The starting design is a 91-residue minibinder, modelled with its first strand paired against an edge strand of the target and a helix lying alongside. The target is a 3D domain-containing protein from Desulfosporosinus, possibly just one domain of it. Every structure and outcome here comes from computation, and no binding has been measured.

Target: MGGLRPNLVVLFDTLPIGARVIVGTDSSEWVGNYGGVIDGVLFLTNARLFSNVGNPIDGIQSVVRIPIINLQYVSY

Starting design: SPDRRHVFILDDGTVFELSASEIEDMTPEDFFEFMKENTDYSDSVVDRMLEAVKAGKSAEEVAEIAVGSSPDPDRTRSLVIRMLRFVFGLP

The predicted pose of the binder on its target:
């Protein structure tokens, strides 16, 4: 049922700009609008950082840049 | 969105994807069988992780089983903890 293994490049090529996503790194999660990937960097707009337990850490940021090598998780 | 997708990015950059529906119905046995099919962790490591989950171990305790065979222990630890907390709600 599951078990498809699209590589991350294929995933980001198929997401529409503006799609609301959750992305996870080592110790935190960002919730924001997908803004594309340029030179291995994911752009999120109107993004907010959350801790491991779901508490917001800071205010909403217009643009956030996350190296895709740091990603562990994406939800869309 | 009716069926949200969840993508976990493995240590070697490969990915596996589960839908919210698949996760909702997933037993520990289902998840670890999925892990065997979709990762390069050995069957014995995965079986030990399954037994630890069934024994009520924390996400950190279960993740330490995977760390012992990993070329990037810190990344493996955080990824496995995330998966276990997300799928099973482990502490």

The binder's R5, V7 and I9 make backbone hydrogen bonds to the target's Y76, V74 and Q72, while its H6 and F8 rest on the target's Y73. From the helix, S78 and R82 reach the target's polar patch around D26 and E29. Each mutant is compared with the parent, the best design so far, and mutations always refer to the binder.

Q: What do V15M and E17R do together?

A: The modelled interaction gets stronger, and this mutant becomes the parent. On the binder's second strand, M15 keeps valine's contacts with the target's N7 and L8 but leaves its R5 and P6. R17 hydrogen-bonds to the target's Y76, as glutamate did. The whole pose shifts too, so neither mutation can be credited alone.

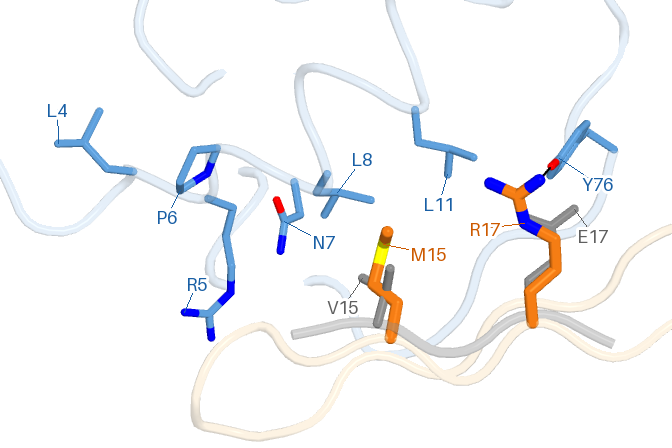
V15M and E17R near the target's N7, L8 and Y76, with old side chains gray, new ones orange and target residues blue. In every panel, a dashed line is a polar contact in that particular model; the text counts only contacts that most of the models share.

Q: How does R17L compare?

A: It is predicted to be tolerated, with no real gain, so R17 stays. Leucine cannot hydrogen-bond to the target's Y76 and only grazes it, which suggests that this bond is dispensable.

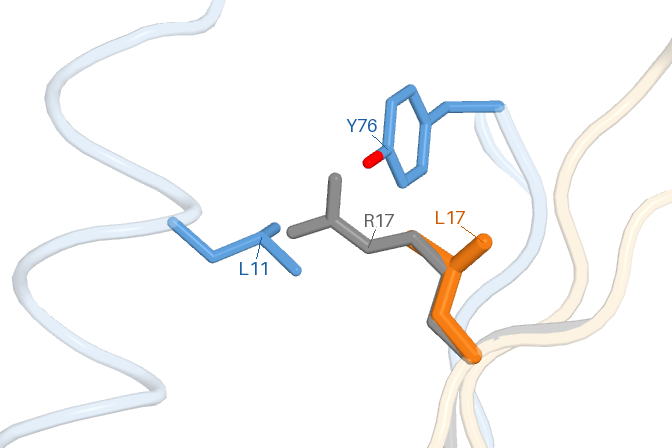
R17L beside the target's L11 and Y76.

Q: What happens with L79Y, in the helix?

A: It comes out far behind in the prediction. Leucine only brushes the target's Q72, yet with tyrosine the model cannot place the binder reliably. So slight a contact does not explain the loss.

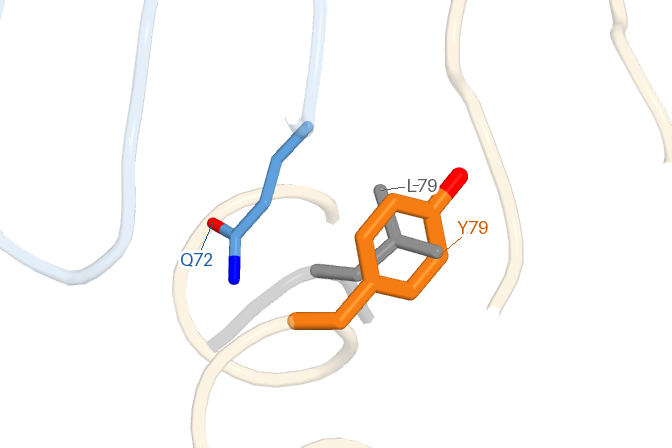
L79Y next to the target's Q72.

Q: What about S78R with R82S?

A: The pair is expected to hurt badly. R78 hydrogen-bonds to the target's Q72 and the backbone of T25 and D26. S82 still touches the target's Y73, but gives up arginine's salt bridge to E29 and its contacts with G24 and T25. Losing that reach is a plausible cause, though neither mutation is tested alone.

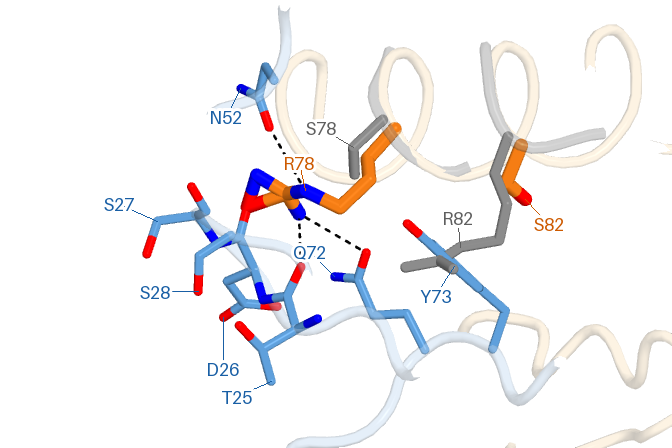
S78R and R82S near the target's T25, D26, Q72 and Y73, with the old binder laid onto the new pose.

Q: How does L79K fare?

A: It is predicted to be very damaging. Lysine could in principle hydrogen-bond to the target's Q72, but no dependable pose emerges. With tyrosine faring similarly, leucine may matter mainly for the binder's own packing.

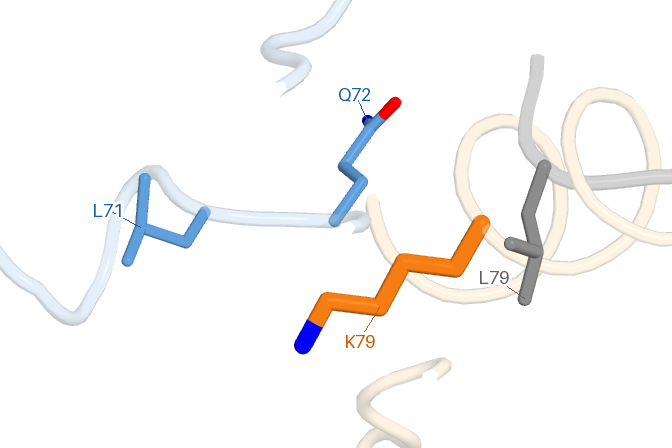
L79K near the target's L71 and Q72.

Q: What is the effect of R75Q, earlier in that helix?

A: The modelled interaction gets much weaker. Arginine lies against the target's Q72 and hydrogen-bonds to the backbone of L71, although it sits near the like charge of the target's R5. Glutamine removes that repulsion but makes only a backbone hydrogen bond with Q72. The lost reach and packing seem to matter more.

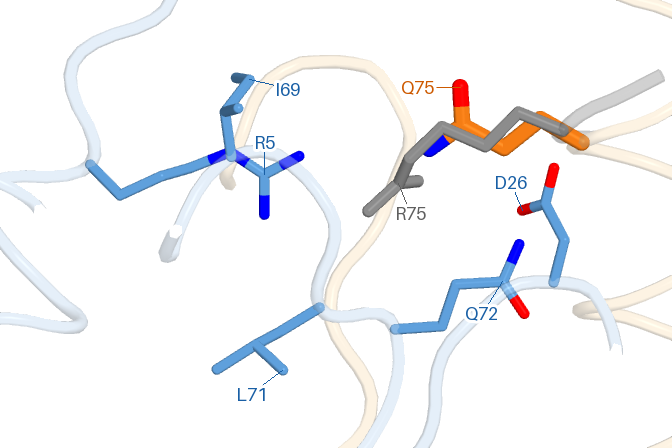
R75Q among the target's R5, L71 and Q72.

Q: What does F86K do, at the helix's far end?

A: It comes out ahead in the prediction and joins the parent. Phenylalanine hardly meets the target's Y73, whereas lysine lies against that ring and forms a salt bridge with the target's E29. A long, positive side chain appears to suit an aromatic ring next to an acid. The binder's R82 also gains hydrogen bonds to the target's S28 backbone and Q72.

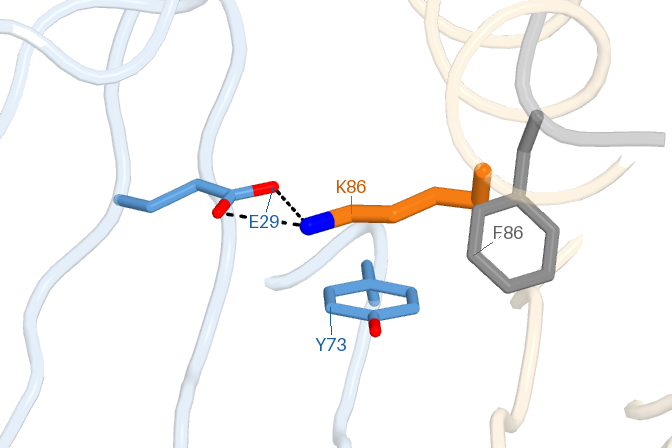
F86K facing the target's E29 and Y73.

Q: And I9K combined with L79G?

A: This mutant falls far behind in the prediction. The parent's I9 contacts the target's L8, Q72 and Y73, but the mutant has no trustworthy pose. Lysine brings charge to a partly greasy site and glycine tends to loosen helices, so either could be responsible.

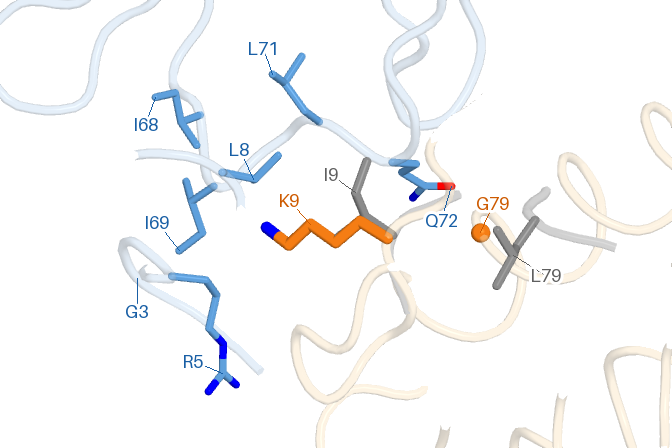
I9K and L79G near the target's L8, L71 and Q72.

Q: What comes of R4H with I9V?

A: The modelled interaction weakens. In the loop before the first strand, H4 trades arginine's hydrogen bonds to the target's S75 and packing on Y76 for a bond to the Y76 backbone. V9 preserves the strand pairing but no longer reaches the target's Y73. Both shorter side chains give something up, and their effects cannot be separated.

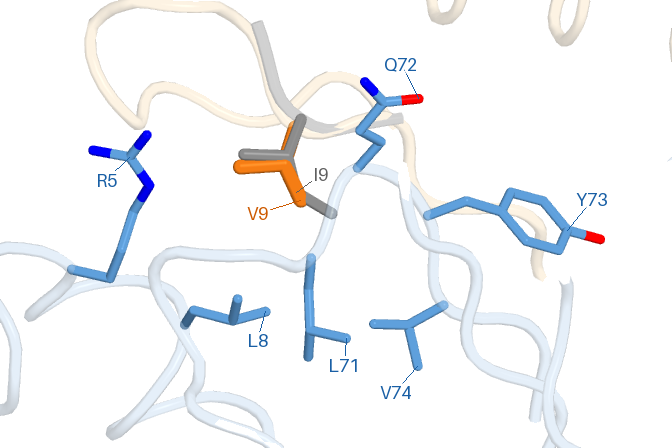
I9V beside the target's L8, Q72 and Y73.

Q: How does F8V turn out?

A: It is expected to hurt severely. Phenylalanine rests on the target's Y73, and with valine the model finds no convincing pose. Valine suits strands, so the likelier problem is the missing ring, whether for covering Y73 or for supporting the binder's fold.

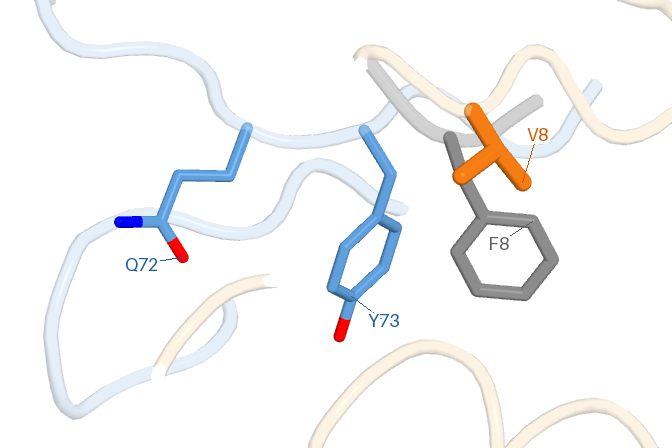
F8V by the target's Q72 and Y73.

Q: What does K86H change?

A: The mutant comes out behind in the prediction. Histidine still touches the target's Y73 and hydrogen-bonds to both it and E29, but the salt bridge is gone. A mostly neutral ring is probably a poorer partner for glutamate than lysine is.

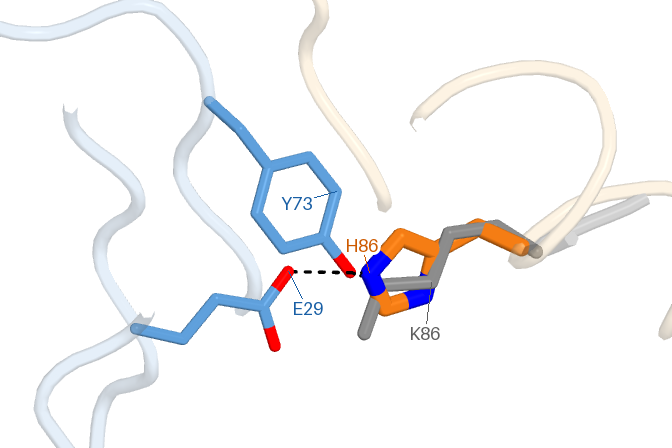
K86H with the target's E29 and Y73.

Q: And K86A?

A: It is predicted to be damaging, so K86 stays. Alanine is too short for lasting contact with the target's E29 or Y73. Phenylalanine, histidine and alanine all trail lysine here, which points to the value of its charge.

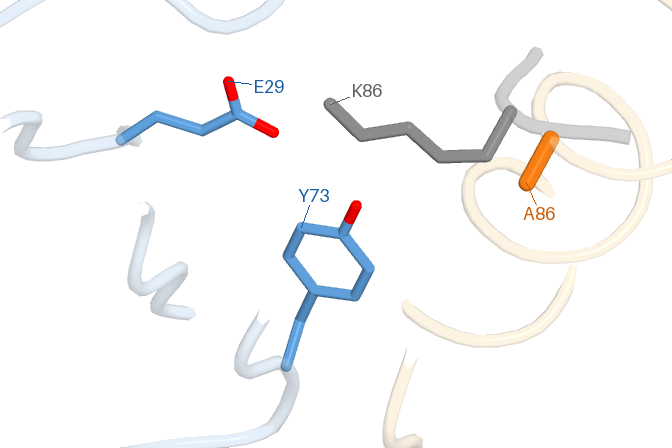
K86A opposite the target's E29 and Y73.

Q: What happens with R75W?

A: The mutation is predicted to be advantageous and is carried forward. Arginine in this parent touches the target's Q72, while tryptophan spreads across N70, L71 and Q72. It also removes the positive charge near the target's R5. Since neutral glutamine fared poorly, the broad ring probably matters beyond any relief of repulsion.

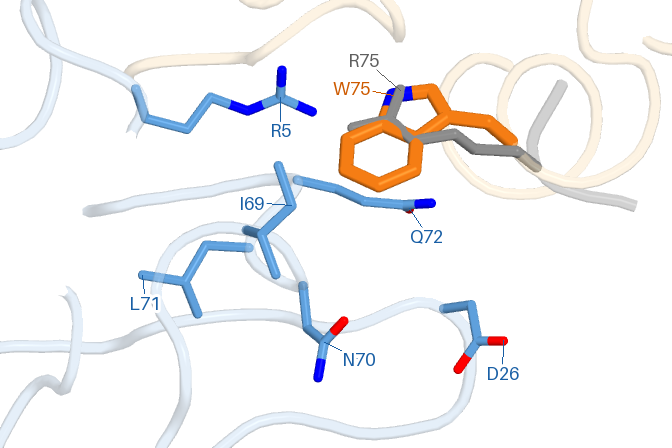
R75W near the target's R5, N70, L71 and Q72.

Q: How does W75L compare?

A: The modelled interaction gets far weaker. Leucine keeps the contact with the target's Q72 but loses N70 and L71. Being hydrophobic is apparently not enough, as both leucine and glutamine trail the larger arginine and tryptophan.

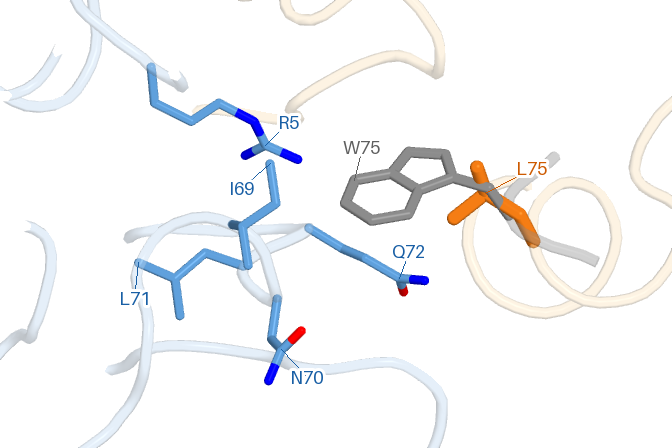
W75L alongside the target's N70, L71 and Q72.

Q: What does V7W do in the paired strand?

A: The prediction is essentially unchanged, and V7 is kept. Tryptophan retains valine's contacts with the target's L11 and V74, and adds packing and a hydrogen bond to Y76. Meanwhile the binder's R17 loses its bond to Y76 and R4 its bond to the S75 backbone, so gains and losses may cancel.

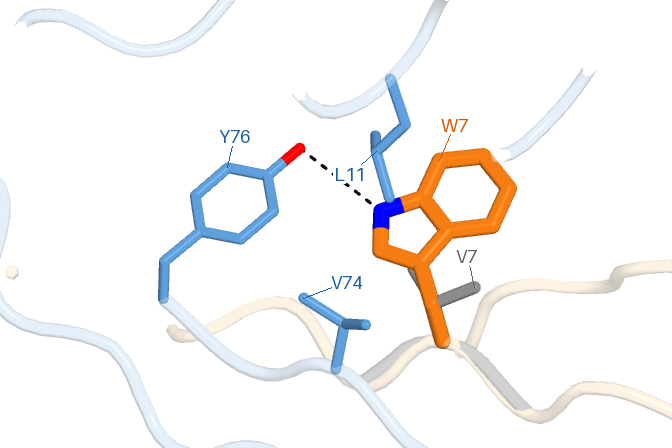
V7W near the target's L11, V74 and Y76.

Q: What about M15T?

A: It is predicted to be tolerated but no better, so M15 remains. Threonine swaps methionine's packing on the target's N7, L8 and L11 for a hydrogen bond to N7. The binder's I9 picks up the target's L8 and L71, which may compensate.

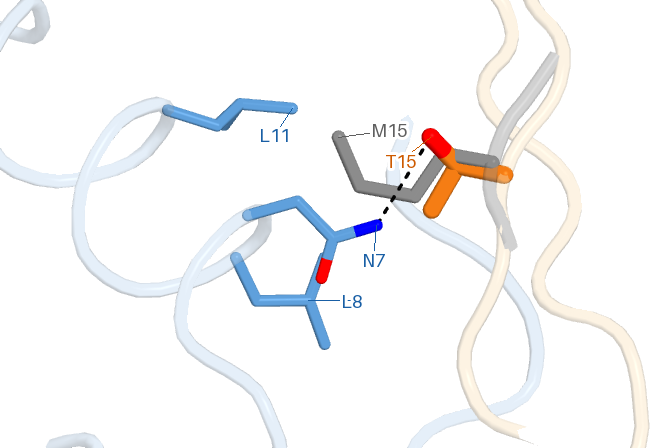
M15T beside the target's N7, L8 and L11.

Q: What do I9Y and S78Q do together?

A: They are expected to hurt. Y9 keeps the backbone pairing with the target's Q72 and touches L8, but loses Y73. Q78 lies against the target's S27 and Q72, giving up serine's hydrogen bond to Q72 and contact with D26. The binder's M15 also slips off the target's L8 and L11. Either larger side chain could be unsettling the fit.

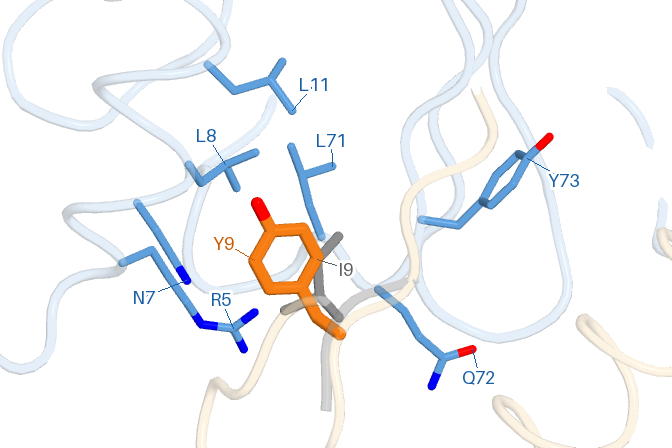
I9Y among the target's L8, Q72 and Y73.

The best design overall carries V15M, E17R, R75W and F86K. It comes out far ahead of the start in the prediction, with a confidently modelled interface.

Final design: SPDRRHVFILDDGTMFRLSASEIEDMTPEDFFEFMKENTDYSDSVVDRMLEAVKAGKSAEEVAEIAVGSSPDPDWTRSLVIRMLRKVFGLP

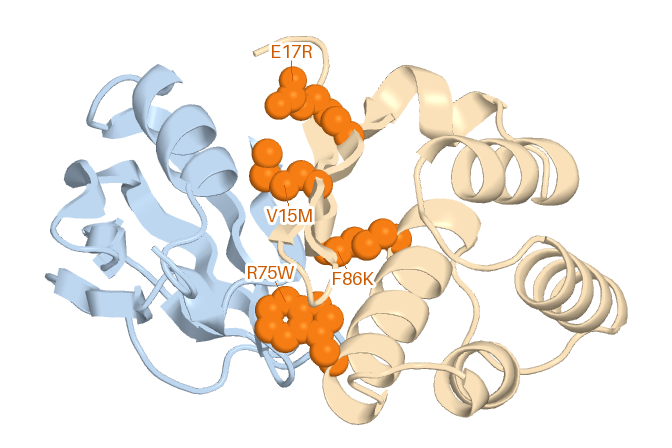
The final complex, with the target pale blue, the binder pale orange and side chains that differ from the start as orange spheres.

For this target, the predictions favor a binder strand paired with the target's Q72 to Y76, with phenylalanine at binder position 8 resting on the target's Y73. In the helix, they favor a broad aromatic at 75 to cover the target's N70 to Q72, a lysine at 86 to meet its E29 and Y73, and a retained leucine at 79. The binder's R4, I9, S78 and R82 look worth keeping, though they were changed only in paired mutations. Positions 7, 15 and 17 appear more forgiving. The changes to avoid, by these predictions, are shrinking 8 or 75, putting tyrosine or lysine at 79, and removing the positive charges that face the target's E29.